# Side-chain swaps in an antibody Fv against a DUF2815 family protein

Target, a DUF2815 family protein: MARSADIKAPLARLAFTDSLFKPQERDNGKKQWGCSLLWPKGTDLSALEKAAVDAAVEEWGDKAAQMIKDKLIHSPFLDGDGPQGKNKETGKEHMGFPGHRFIRVISGEEYRPKLVNRQVLPITDKADCASGMLAYAVVNAFTWENKEKGKGISFGVSMIQVAKDDGVRLGGSGGGGNPEQFFEKIEDAGDAPDTTKSGAGAAGLFE

Starting Fv, numbered sequentially along each chain: VH: QITLKESGPTLVKPTQTLTLTCTVSGFSLTKYNVHWIRQPPGKALEWLGVILGDGETFYNAAFMSRLTITKDNSKNQVVLTMNNMDPVDTATYYCARSPIGYTHLDYWGQGTLVTVSS VL: DIQMTQSPSSLSASVGDRVTITCKASQDLLEFVAWYQQKPGKAPKLLIYDASKLHTGVPDRFSGSGYGTDFTFTISSLQPEDIATYFCQQDQVFNQTFGQGTKLEIK

Predicted complex (target, then binder):
């Protein structure tokens, strides 16, 4: 498993933030923290794309860029208008996902992400870090290889700063149901789910 | 082997600018984060700031008006610049690394004592 | 700034003793506290992060616990080479702050 540098992601809309307060069990029995980061299509995600390529080049060498072009490596960049932007059981669009690119950011159960507000003070109440709020995240790309899914890239998260609450809220309207779980288990932040190729935005190998 | 080493002047006059260089070995500055910390004689350590692998910086609010951290990835150097030095800035200055995805300091330089006096 | 109040400021103990040092934070840190050892004239060394996680290569006689505002660092059986100053650090936010240190001596 190779890992990129830490980067500050562009200002994102948060989704599925309950997993920042309680780690969610994945299919392999391991738990992880996480959420989704959403950007309107057209947002410059070149820093995130560079981090993904850097991790892939470290893991798979000079041929990594061609492997990404040939779609031999699962992309961490997801299309909010595609299958990953919809509930797999019902087919319904997740609120806030249409017209966006997104990534899932994850951390293993033992590596809890740090949550801070605009004053860089700790957030401990989930009402202060809710789905729909705008945030900066410190993330890194990492590679994984899975016998069933092949090779992929995912994002780990170490810190989220809630920057703005403009009143938008996503998910959680279903009378006490949790948002659909999107996260795969990770080995030291190394194991991640299959993804579809993400849509428009910054030009790059992940188009 | 991971190493960090601070270098620069040991004596600075009040109002002058301090420039310290942290030279690293055994890891890439394009990946790992490097922090600056100081310890005044007989006092607690004070965190000054950090530069991330991507070049983003975060500074202690108490120092940010006169503090700049830069780096040259190809030379393995991180540079601390601190303007308008005062005798209260007399301290041992350290650079230190944090692991990817963390902010605790897993490797430290030996430190360099900087005395500010007229 | 988050203040870290460390206690005691100095401590004298015998080889084989259990040594306990505490840090109290001015704000809720969850588990985000690190502990360091610094010998005279030497660079600090990381011992513990996230309150209780042992850094690679650190002997298991060192341990930590705590959550929220009250944190404890323990040496289960003091060894001669453990003479040092120990300090805690809040690691929840980038404006990191440190305890003032505990000087540990052998009787």
């Amino acid at each position: 498993m190779a890992r990129s540098a830490d980067i500050k992601a562009p200002l994102a809309r948060l989704a599925f933030t309950d997993s920042l307060f309680k780690p969610q069990e994945r299919d392999n029995g391991k738990k992880q923290w996480g959420c989704s980061l959403l950007w309107p299509k057209g947002t410059d995600l070149s820093a995130l794309e560079k981090a993904a390529v850097d991790a892939a080049v470290e893991e798979w060498g000079d041929k990594a860029a061609q492997m990404i072009k040939d779609k031999l490596i699962h992309s961490p960049f997801l299309d909010g208008d595609g299958p990953q932007g919809k509930n797999k059981e019902t087919g319904k669009e997740h609120m806030g996902f249409p017209g966006h690119r997104f990534i899932r950011v994850i951390s293993g159960e033992e590596y809890r992400p740090k949550l801070v507000n605009r004053q860089v003070l700790p957030i401990t109440d989930k009402a202060d870090c809710a789905s729909g709020m705008l945030a900066y995240a410190v993330v890194n790309a990492f590679t994984w290889e899975n016998k069933e899914k092949g090779k992929g890239i995912s994002f780990g998260v170490s810190m989220i700063q809630v920057a703005k609450d403009d009143g938008v809220r996503l998910g959680g309207s279903g009378g006490g149901g949790n948002p659909e779980q999107f996260f795969e288990k990770i080995e030291d932040a190394g194991d991640a789910p299959d993804t579809t190729k993400s849509g428009a935005g910054a030009a790059g190998l992940f188009e | 082997q991971i190493t960090l080493k601070e270098s620069g002047p040991t004596l600075v006059k009040p109002t002058q600018t301090l420039t310290l260089t942290c030279t690293v070995s055994g890891f890439s500055l394009t990946k790992y984060n490097v922090h600056w910390i100081r310890q005044p004689p007989g006092k607690a350590l004070e965190w000054l700031g950090v530069i991330l692998g991507d070049g983003e910086t975060f500074y202690n609010a108490a120092f940010m008006s006169r503090l700049t951290i830069t780096k040259d990835n190809s030379k393995n150097q991180v540079v601390l610049t601190m303007n308008n030095m005062d005798p209260v800035d007399t301290a041992t200055y350290y650079c230190a690394r944090s692991p990817i995805g963390y902010t605790h300091l897993d490797y430290w330089g030996q430190g360099t004592l900087v005395t500010v006096s007229s | 700034d988050i203040q870290m109040t460390q206690s005691p400021s100095s401590l004298s103990a015998s080889v084989g003793d259990r040594v306990t040092i505490t840090c109290k934070a001015s704000q809720d840190l969850l588990e985000f506290v690190a502990w360091y050892q610094q010998k005279p004239g030497k660079a600090p060394k990381l011992l513990i992060y996230d309150a209780s996680k042992l850094h690679t290569g650190v002997p298991d006689r060192f341990s930590g616990s705590g959550y929220g505002t009250d944190f404890t660092f323990t040496i289960s059986s003091l060894q001669p080479e453990d003479i040092a100053t120990y300090f805690c650090q809040q690691d929840q936010v980038f404006n990191q702050t440190f305890g003032q240190g505990t000087k540990l001596e052998i009787k």

All structures and effects described here were computed, and none was measured by experiment.

## CDR-H1 and CDR-H3

In round 1, the heavy-chain p.Asn33Gln variant showed greatly reduced predicted binding. Asn33, in CDR-H1, had hydrogen-bonded to target Asp6, whereas the variant could not be placed reliably on the target. Glutamine carries the same amide one carbon farther out, so this site probably required a particular reach. The starting design remained the incumbent, the best so far and the basis for the next swap.

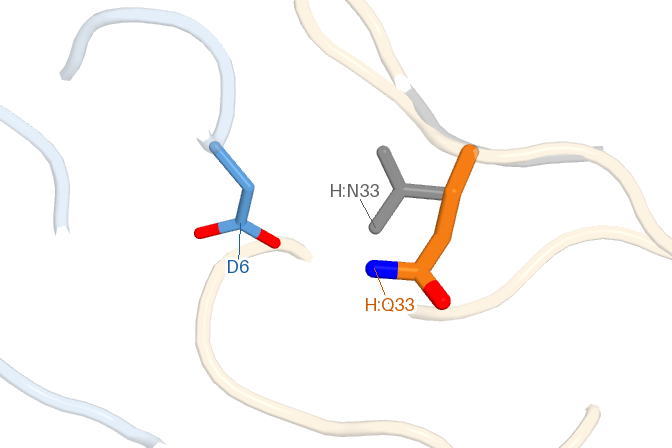
Heavy-chain p.Asn33Gln is overlaid on the earlier pose near target Asp6, with the old side chain gray, the new one orange and target residues blue. In every panel, a dashed line is a polar contact in that particular model; a bond that most other predictions lack is treated as absent in the text.

Introduced into the incumbent in round 2, heavy-chain p.Ile100Tyr produced a large predicted loss in binding. Ile100, in CDR-H3, had rested against target Asn140, and no dependable complex emerged with tyrosine. The longer aromatic side chain may have overfilled a space suited to isoleucine, which stayed.

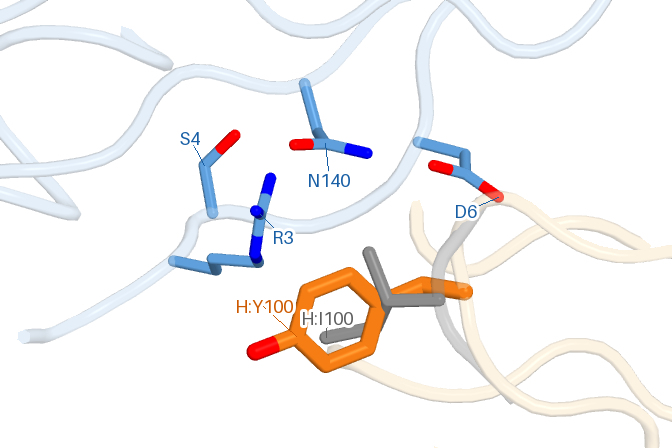
Heavy-chain p.Ile100Tyr is shown with target Arg3, Ser4, Asp6 and Asn140.

## CDR-L1, CDR-L2 and the heavy-chain polar contacts

If light-chain p.Leu30Phe were made, round 3 predicted, binding would probably be improved. Both side chains at this CDR-L1 position lay against target Arg112 and Thr124. A flat ring plausibly covered the arginine better, since aromatic faces pair well with its positively charged group. Light-chain Glu31 and Lys53 lost their packing against target Arg112 and Glu110, respectively, but kept their polar bonds. Phe30 was carried forward.

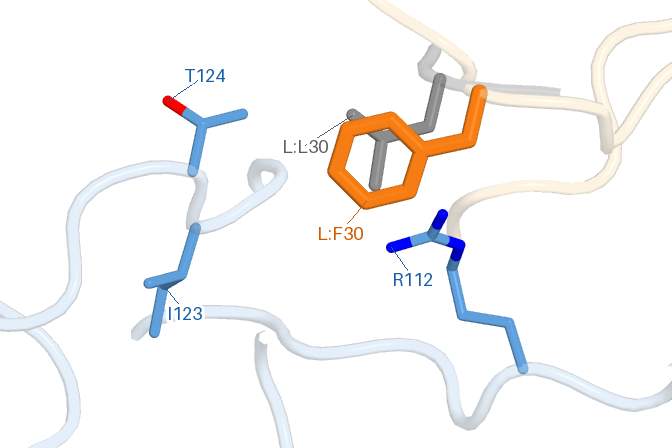
Light-chain p.Leu30Phe is shown with target Arg112, Ile123 and Thr124.

In round 4, the variant with heavy-chain p.Lys31Asn and p.Thr103Asp showed much weaker modelled binding. Lys31, in CDR-H1, had formed a salt bridge with target Glu58 and a hydrogen bond to the backbone of target Arg3. Thr103, in CDR-H3, had hydrogen-bonded to target Lys114. The variant had no trustworthy placement and was dropped. Losing the lysine's charge may have mattered, but the two swaps could not be judged separately.

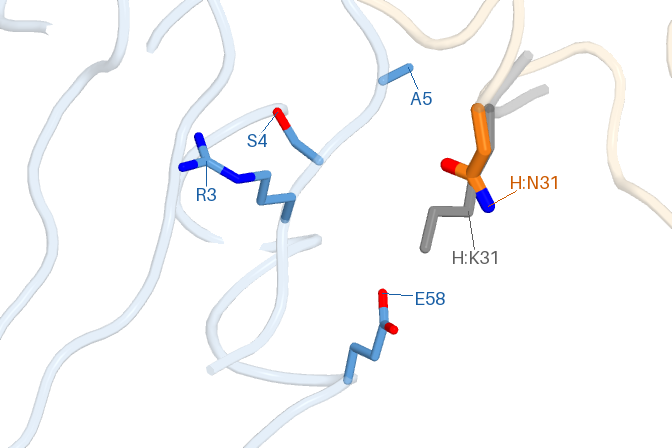
Heavy-chain p.Lys31Asn is overlaid on the earlier pose near target Arg3 and Glu58.

Placed in the incumbent in round 5, light-chain p.Lys53Met caused a steep fall in computed binding. Lys53, in CDR-L2, had hydrogen-bonded to the backbone of target Glu110, and with methionine the binding mode became uncertain. Methionine is similarly long but cannot donate that bond, which suggested that the amino group mattered. Lysine was retained.

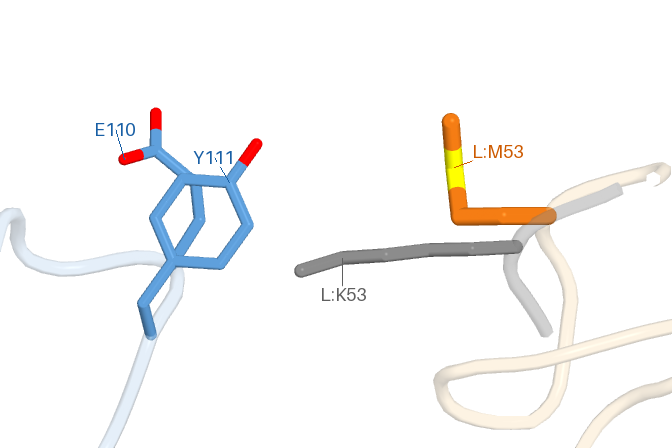
Light-chain p.Lys53Met is overlaid on the earlier pose near target Glu110 and Tyr111.

## CDR-H2 and CDR-L3

Were heavy-chain p.Asp54Arg made, as in round 6, binding would be expected to suffer severely. Asp54, in CDR-H2, had touched target Ile7 and hydrogen-bonded to the backbone of target Lys8. The variant found no convincing position and was set aside. A short carboxylate can accept a bond from a backbone NH, a role that long, positive arginine presumably could not fill.

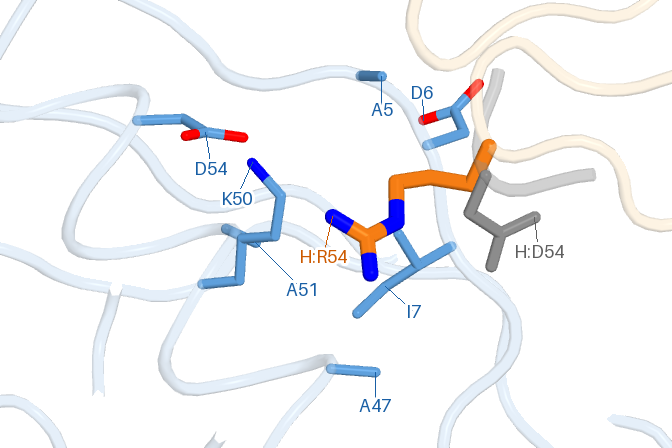
Heavy-chain p.Asp54Arg is shown with target residues including Asp6, Ile7 and Lys50.

In round 7, the heavy-chain p.Glu56Ser variant showed greatly improved predicted binding. Glu56, also in CDR-H2, had leaned on target Lys8, which serine only grazed. Elsewhere, heavy-chain Ile100 gained contact with target Arg3. Removing an acid beside a lysine might look costly, but the pair had shown no salt bridge. The smaller residue perhaps let neighboring loops settle, although the contacts did not fully explain so large a gain. Ser56 joined the incumbent.

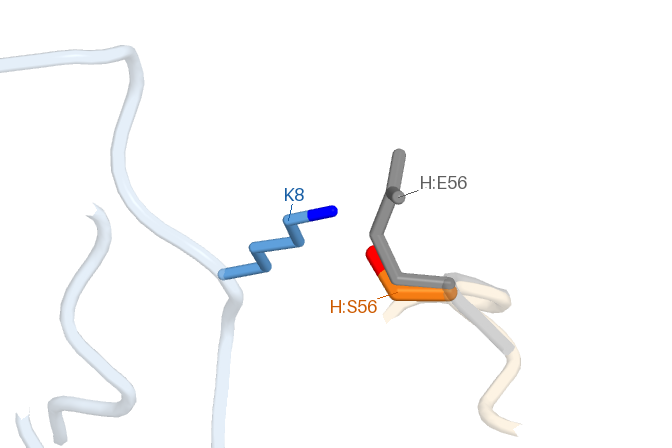
Heavy-chain p.Glu56Ser is shown with target Lys8.

Introduced together in round 8, light-chain p.Gln92Ile and p.Val93Ser produced a gain in modelled binding. In CDR-L3, Ile92 kept glutamine's contact with target Pro122. Val93 had packed against target Val116, Val120, Leu121 and Pro122, whereas serine merely brushed the surface. Light-chain Ile2 gained contact with target Leu121, and light-chain Gln27 with target Pro122. Isoleucine may have suited the nonpolar proline ring while serine made room, but neither could be credited alone. Both were kept.

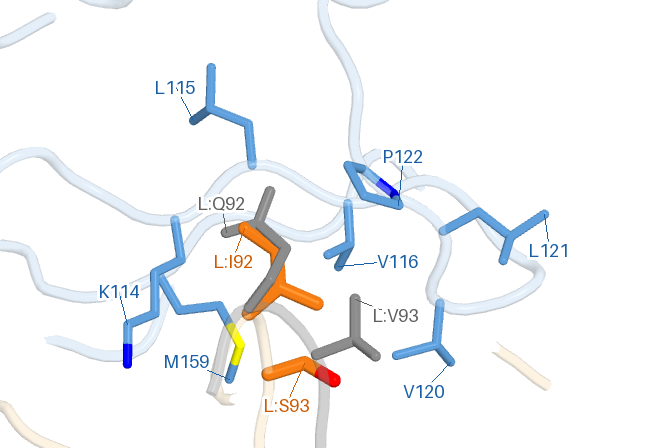
Light-chain p.Gln92Ile and p.Val93Ser are shown with target residues including Val116, Val120, Leu121 and Pro122.

## Around target Asp6, Lys8 and Arg112

If heavy-chain p.Asn33Asp were made, round 9 predicted, binding would be badly compromised. Asn33 had bonded to target Asp6, and its replacement left no credible bound arrangement. Aspartate matches asparagine in size but lacks its hydrogen-bond donor and probably repelled the target's acid. Together with round 1, this implied that both length and chemistry counted. Asn33 stayed.

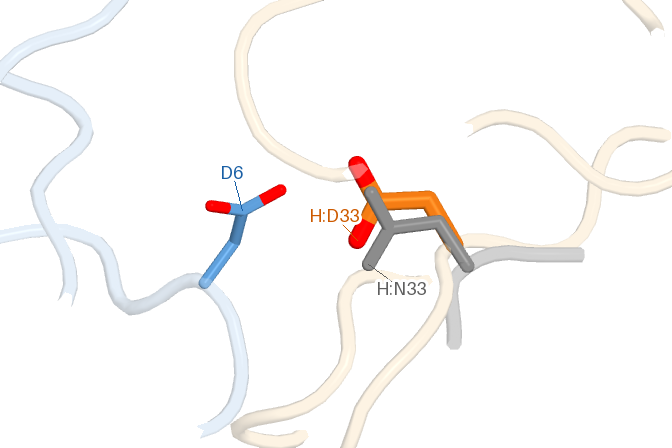
Heavy-chain p.Asn33Asp is overlaid on the earlier pose near target Asp6.

In round 10, the heavy-chain p.Asp54His variant showed sharply reduced computed binding. Histidine still touched target Ile7 but lost the hydrogen bond to the backbone of target Lys8, and light-chain Ile2 parted from target Leu121. As with arginine, a larger residue seemed unable to reproduce aspartate's bond, and the incumbent stood.

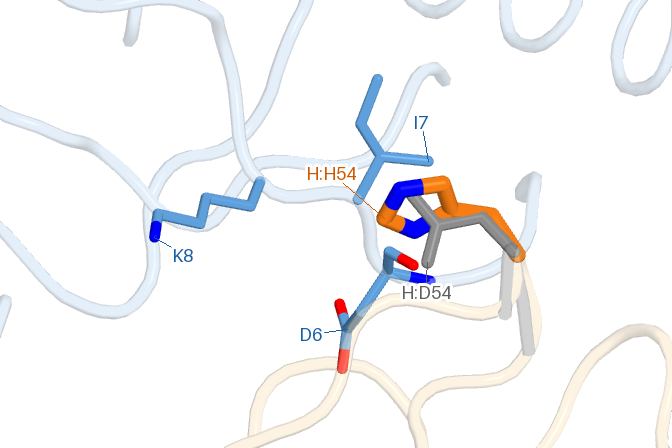
Heavy-chain p.Asp54His is shown with target Asp6, Ile7 and Lys8.

Applied to the incumbent in round 11, light-chain p.Phe30Trp produced a predicted loss in binding. Tryptophan kept the contacts with target Arg112 and Thr124 and also reached target Phe21. Heavy-chain Leu52 newly met target Val138, and light-chain Ser93 hydrogen-bonded to the backbone of target Val120. However, light-chain Ile2 and Gln27 lost their respective contacts with target Leu121 and Pro122. The bigger ring may have shifted the light chain at a cost the new contacts did not repay. Phe30 remained.

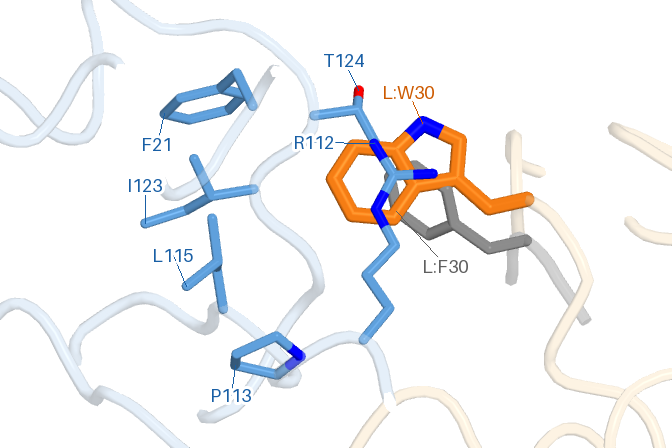
Light-chain p.Phe30Trp is shown with target residues including Phe21, Arg112 and Thr124.

## CDR-H3 and the surrounding loops

Were heavy-chain p.Asn33Trp and p.Ile100Pro combined, as in round 12, binding would be expected to drop steeply. Asn33 had bonded to target Asp6, and Ile100 had lain against target Arg3 and Asn140. The variant could not be positioned with confidence and was discarded. Tryptophan may have crowded a small polar site, or proline may have bent CDR-H3.

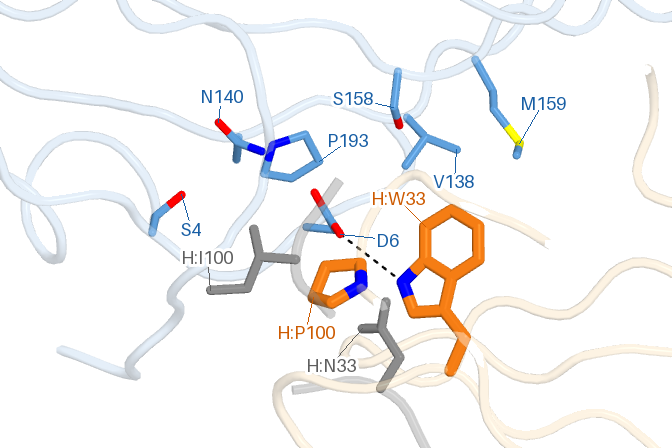
Heavy-chain p.Asn33Trp and p.Ile100Pro are shown with target residues including Asp6, Val138 and Asn140.

In round 13, the variant with heavy-chain p.Ile100His and light-chain p.Lys53Tyr showed far weaker predicted binding. Histidine touched target Arg3 but no longer Asn140, while tyrosine gave up the bond to target Glu110 and found no lasting partner. Heavy-chain Lys31 also lost its bond to target Arg3, and light-chain Ile2 its contact with target Leu121. Either swap could have been responsible, and neither was kept.

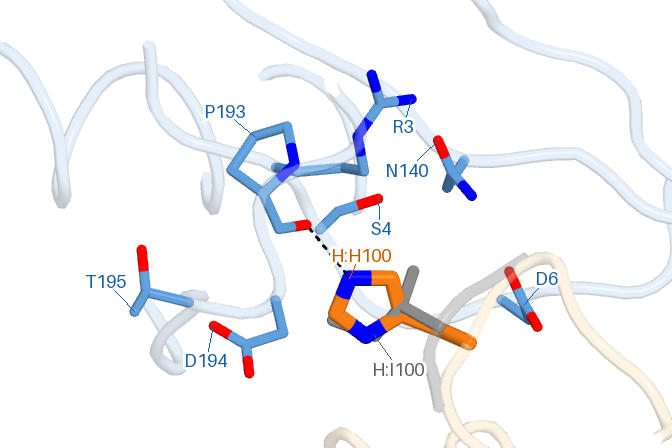
Heavy-chain p.Ile100His is shown with target residues including Arg3, Asp6 and Asn140.

Added to the incumbent in round 14, heavy-chain p.Lys31Gln and p.Phe58Leu produced a large loss in modelled binding. Lys31 had engaged target Arg3 and Glu58, while heavy-chain Phe58, in CDR-H2, had rested on target Lys8. The new complex was too uncertain to interpret, and the pair was rejected. Neutralizing Lys31 was again a possible cause, but so was removing the aromatic ring.

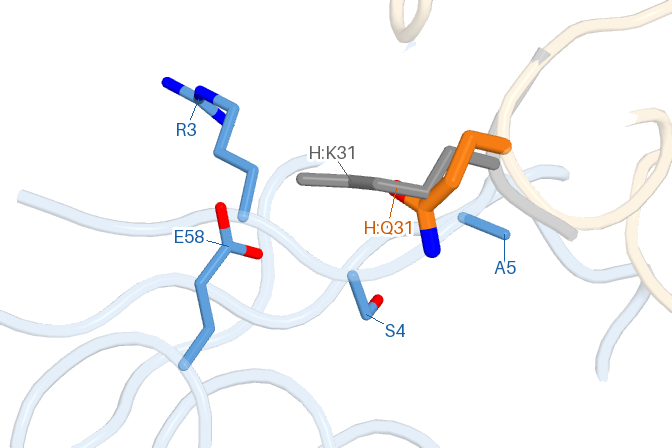
Heavy-chain p.Lys31Gln is shown with target Arg3, Ser4, Ala5 and Glu58.

If light-chain p.Phe30Glu were made, round 15 predicted, binding would be severely weakened. Glutamate formed a salt bridge with target Arg112 but lost target Thr124, as did light-chain Asp28. Light-chain Ile2 and Gln27 left target Leu121 and Pro122, respectively, although heavy-chain Leu52 gained target Val138 and heavy-chain Ser56 gained target Lys8. Because light-chain Glu31 already paired with the arginine, a second acid probably offered less than the ring had. The incumbent was unchanged.

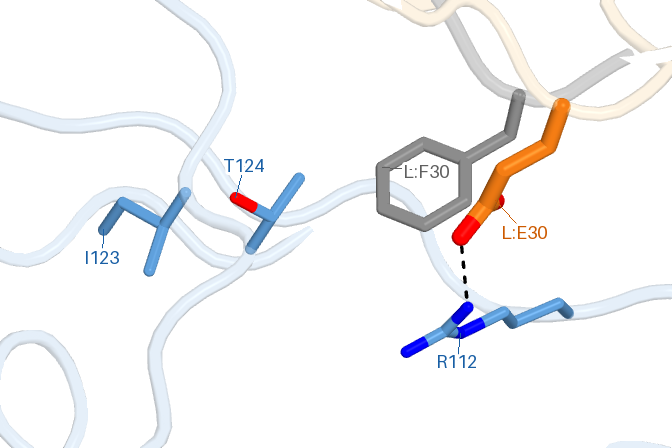
Light-chain p.Phe30Glu is shown with target Arg112, Ile123 and Thr124.

In round 16, the heavy-chain p.Gly101Asp variant showed much poorer computed binding. The backbone of Gly101, in CDR-H3, had hydrogen-bonded to target Asp6, and the variant yielded no reliable complex. Aspartate likely brought bulk and negative charge too near that acid, or restricted the loop's shape. Glycine stayed.

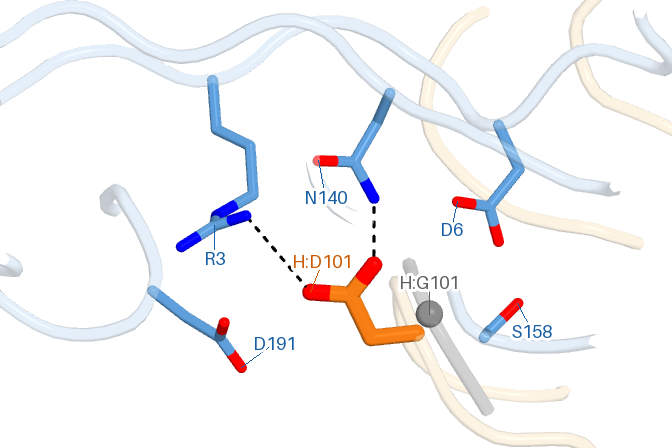
Heavy-chain p.Gly101Asp is shown with target residues including Arg3, Asp6 and Asn140.

Introduced in round 17, heavy-chain p.Thr103Lys and light-chain p.Ile92Gln produced a large predicted loss in binding. Thr103 had bonded to target Lys114 and Ile92 had met target Pro122, but the variant's placement was doubtful. Gln92 had been compatible with a defined complex earlier, so repulsion between the lysines seemed the likelier cause, though it was not tested alone. Neither swap was adopted.

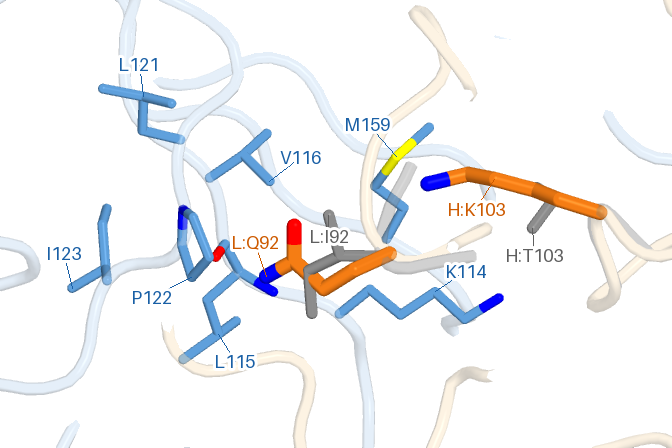
Heavy-chain p.Thr103Lys and light-chain p.Ile92Gln are overlaid on the earlier pose near target residues including Lys114 and Pro122.

## The whole interface

The round 8 design ranked highest, with predicted binding far better than the start's and a confidently modelled interface. It carried heavy-chain p.Glu56Ser and light-chain p.Leu30Phe, p.Gln92Ile and p.Val93Ser.

Its sequence: VH: QITLKESGPTLVKPTQTLTLTCTVSGFSLTKYNVHWIRQPPGKALEWLGVILGDGSTFYNAAFMSRLTITKDNSKNQVVLTMNNMDPVDTATYYCARSPIGYTHLDYWGQGTLVTVSS VL: DIQMTQSPSSLSASVGDRVTITCKASQDLFEFVAWYQQKPGKAPKLLIYDASKLHTGVPDRFSGSGYGTDFTFTISSLQPEDIATYFCQQDISFNQTFGQGTKLEIK

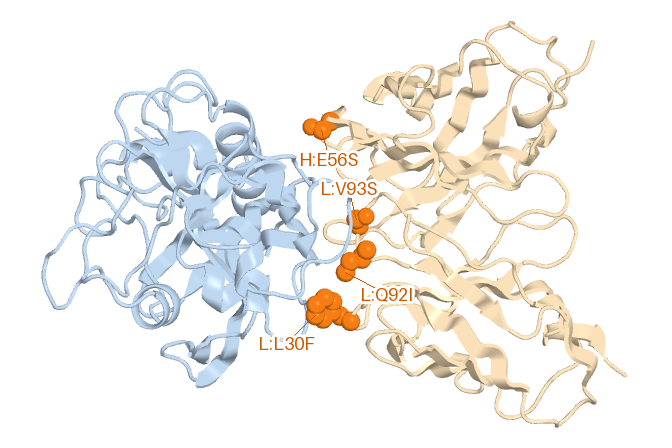
The final complex is shown with the target pale blue, the binder pale orange and the side chains that differ from the start as orange spheres.

On the heavy chain, the predictions favored small, precisely placed partners for the target's N-terminal loop: Asn33 and Gly101 at target Asp6, and Asp54 at the backbone of target Lys8. They also preferred a small serine at position 56 and an aliphatic Ile100 against target Arg3 and Asn140. Positive Lys31 opposite target Glu58, aromatic Phe58 on target Lys8 and neutral Thr103 at target Lys114 appeared worth keeping, though each was changed only in paired swaps.

On the light chain, the predictions favored phenylalanine at position 30 against target Arg112 and Thr124, and Lys53 as a donor to the backbone of target Glu110. Nonpolar Ile92 at target Pro122 was favored together with small Ser93. The swaps to avoid were those that placed acids or bulk beside target Asp6, removed hydrogen bonds to the target's backbone, or traded light-chain Phe30 for a larger ring or an acid, even when new contacts appeared.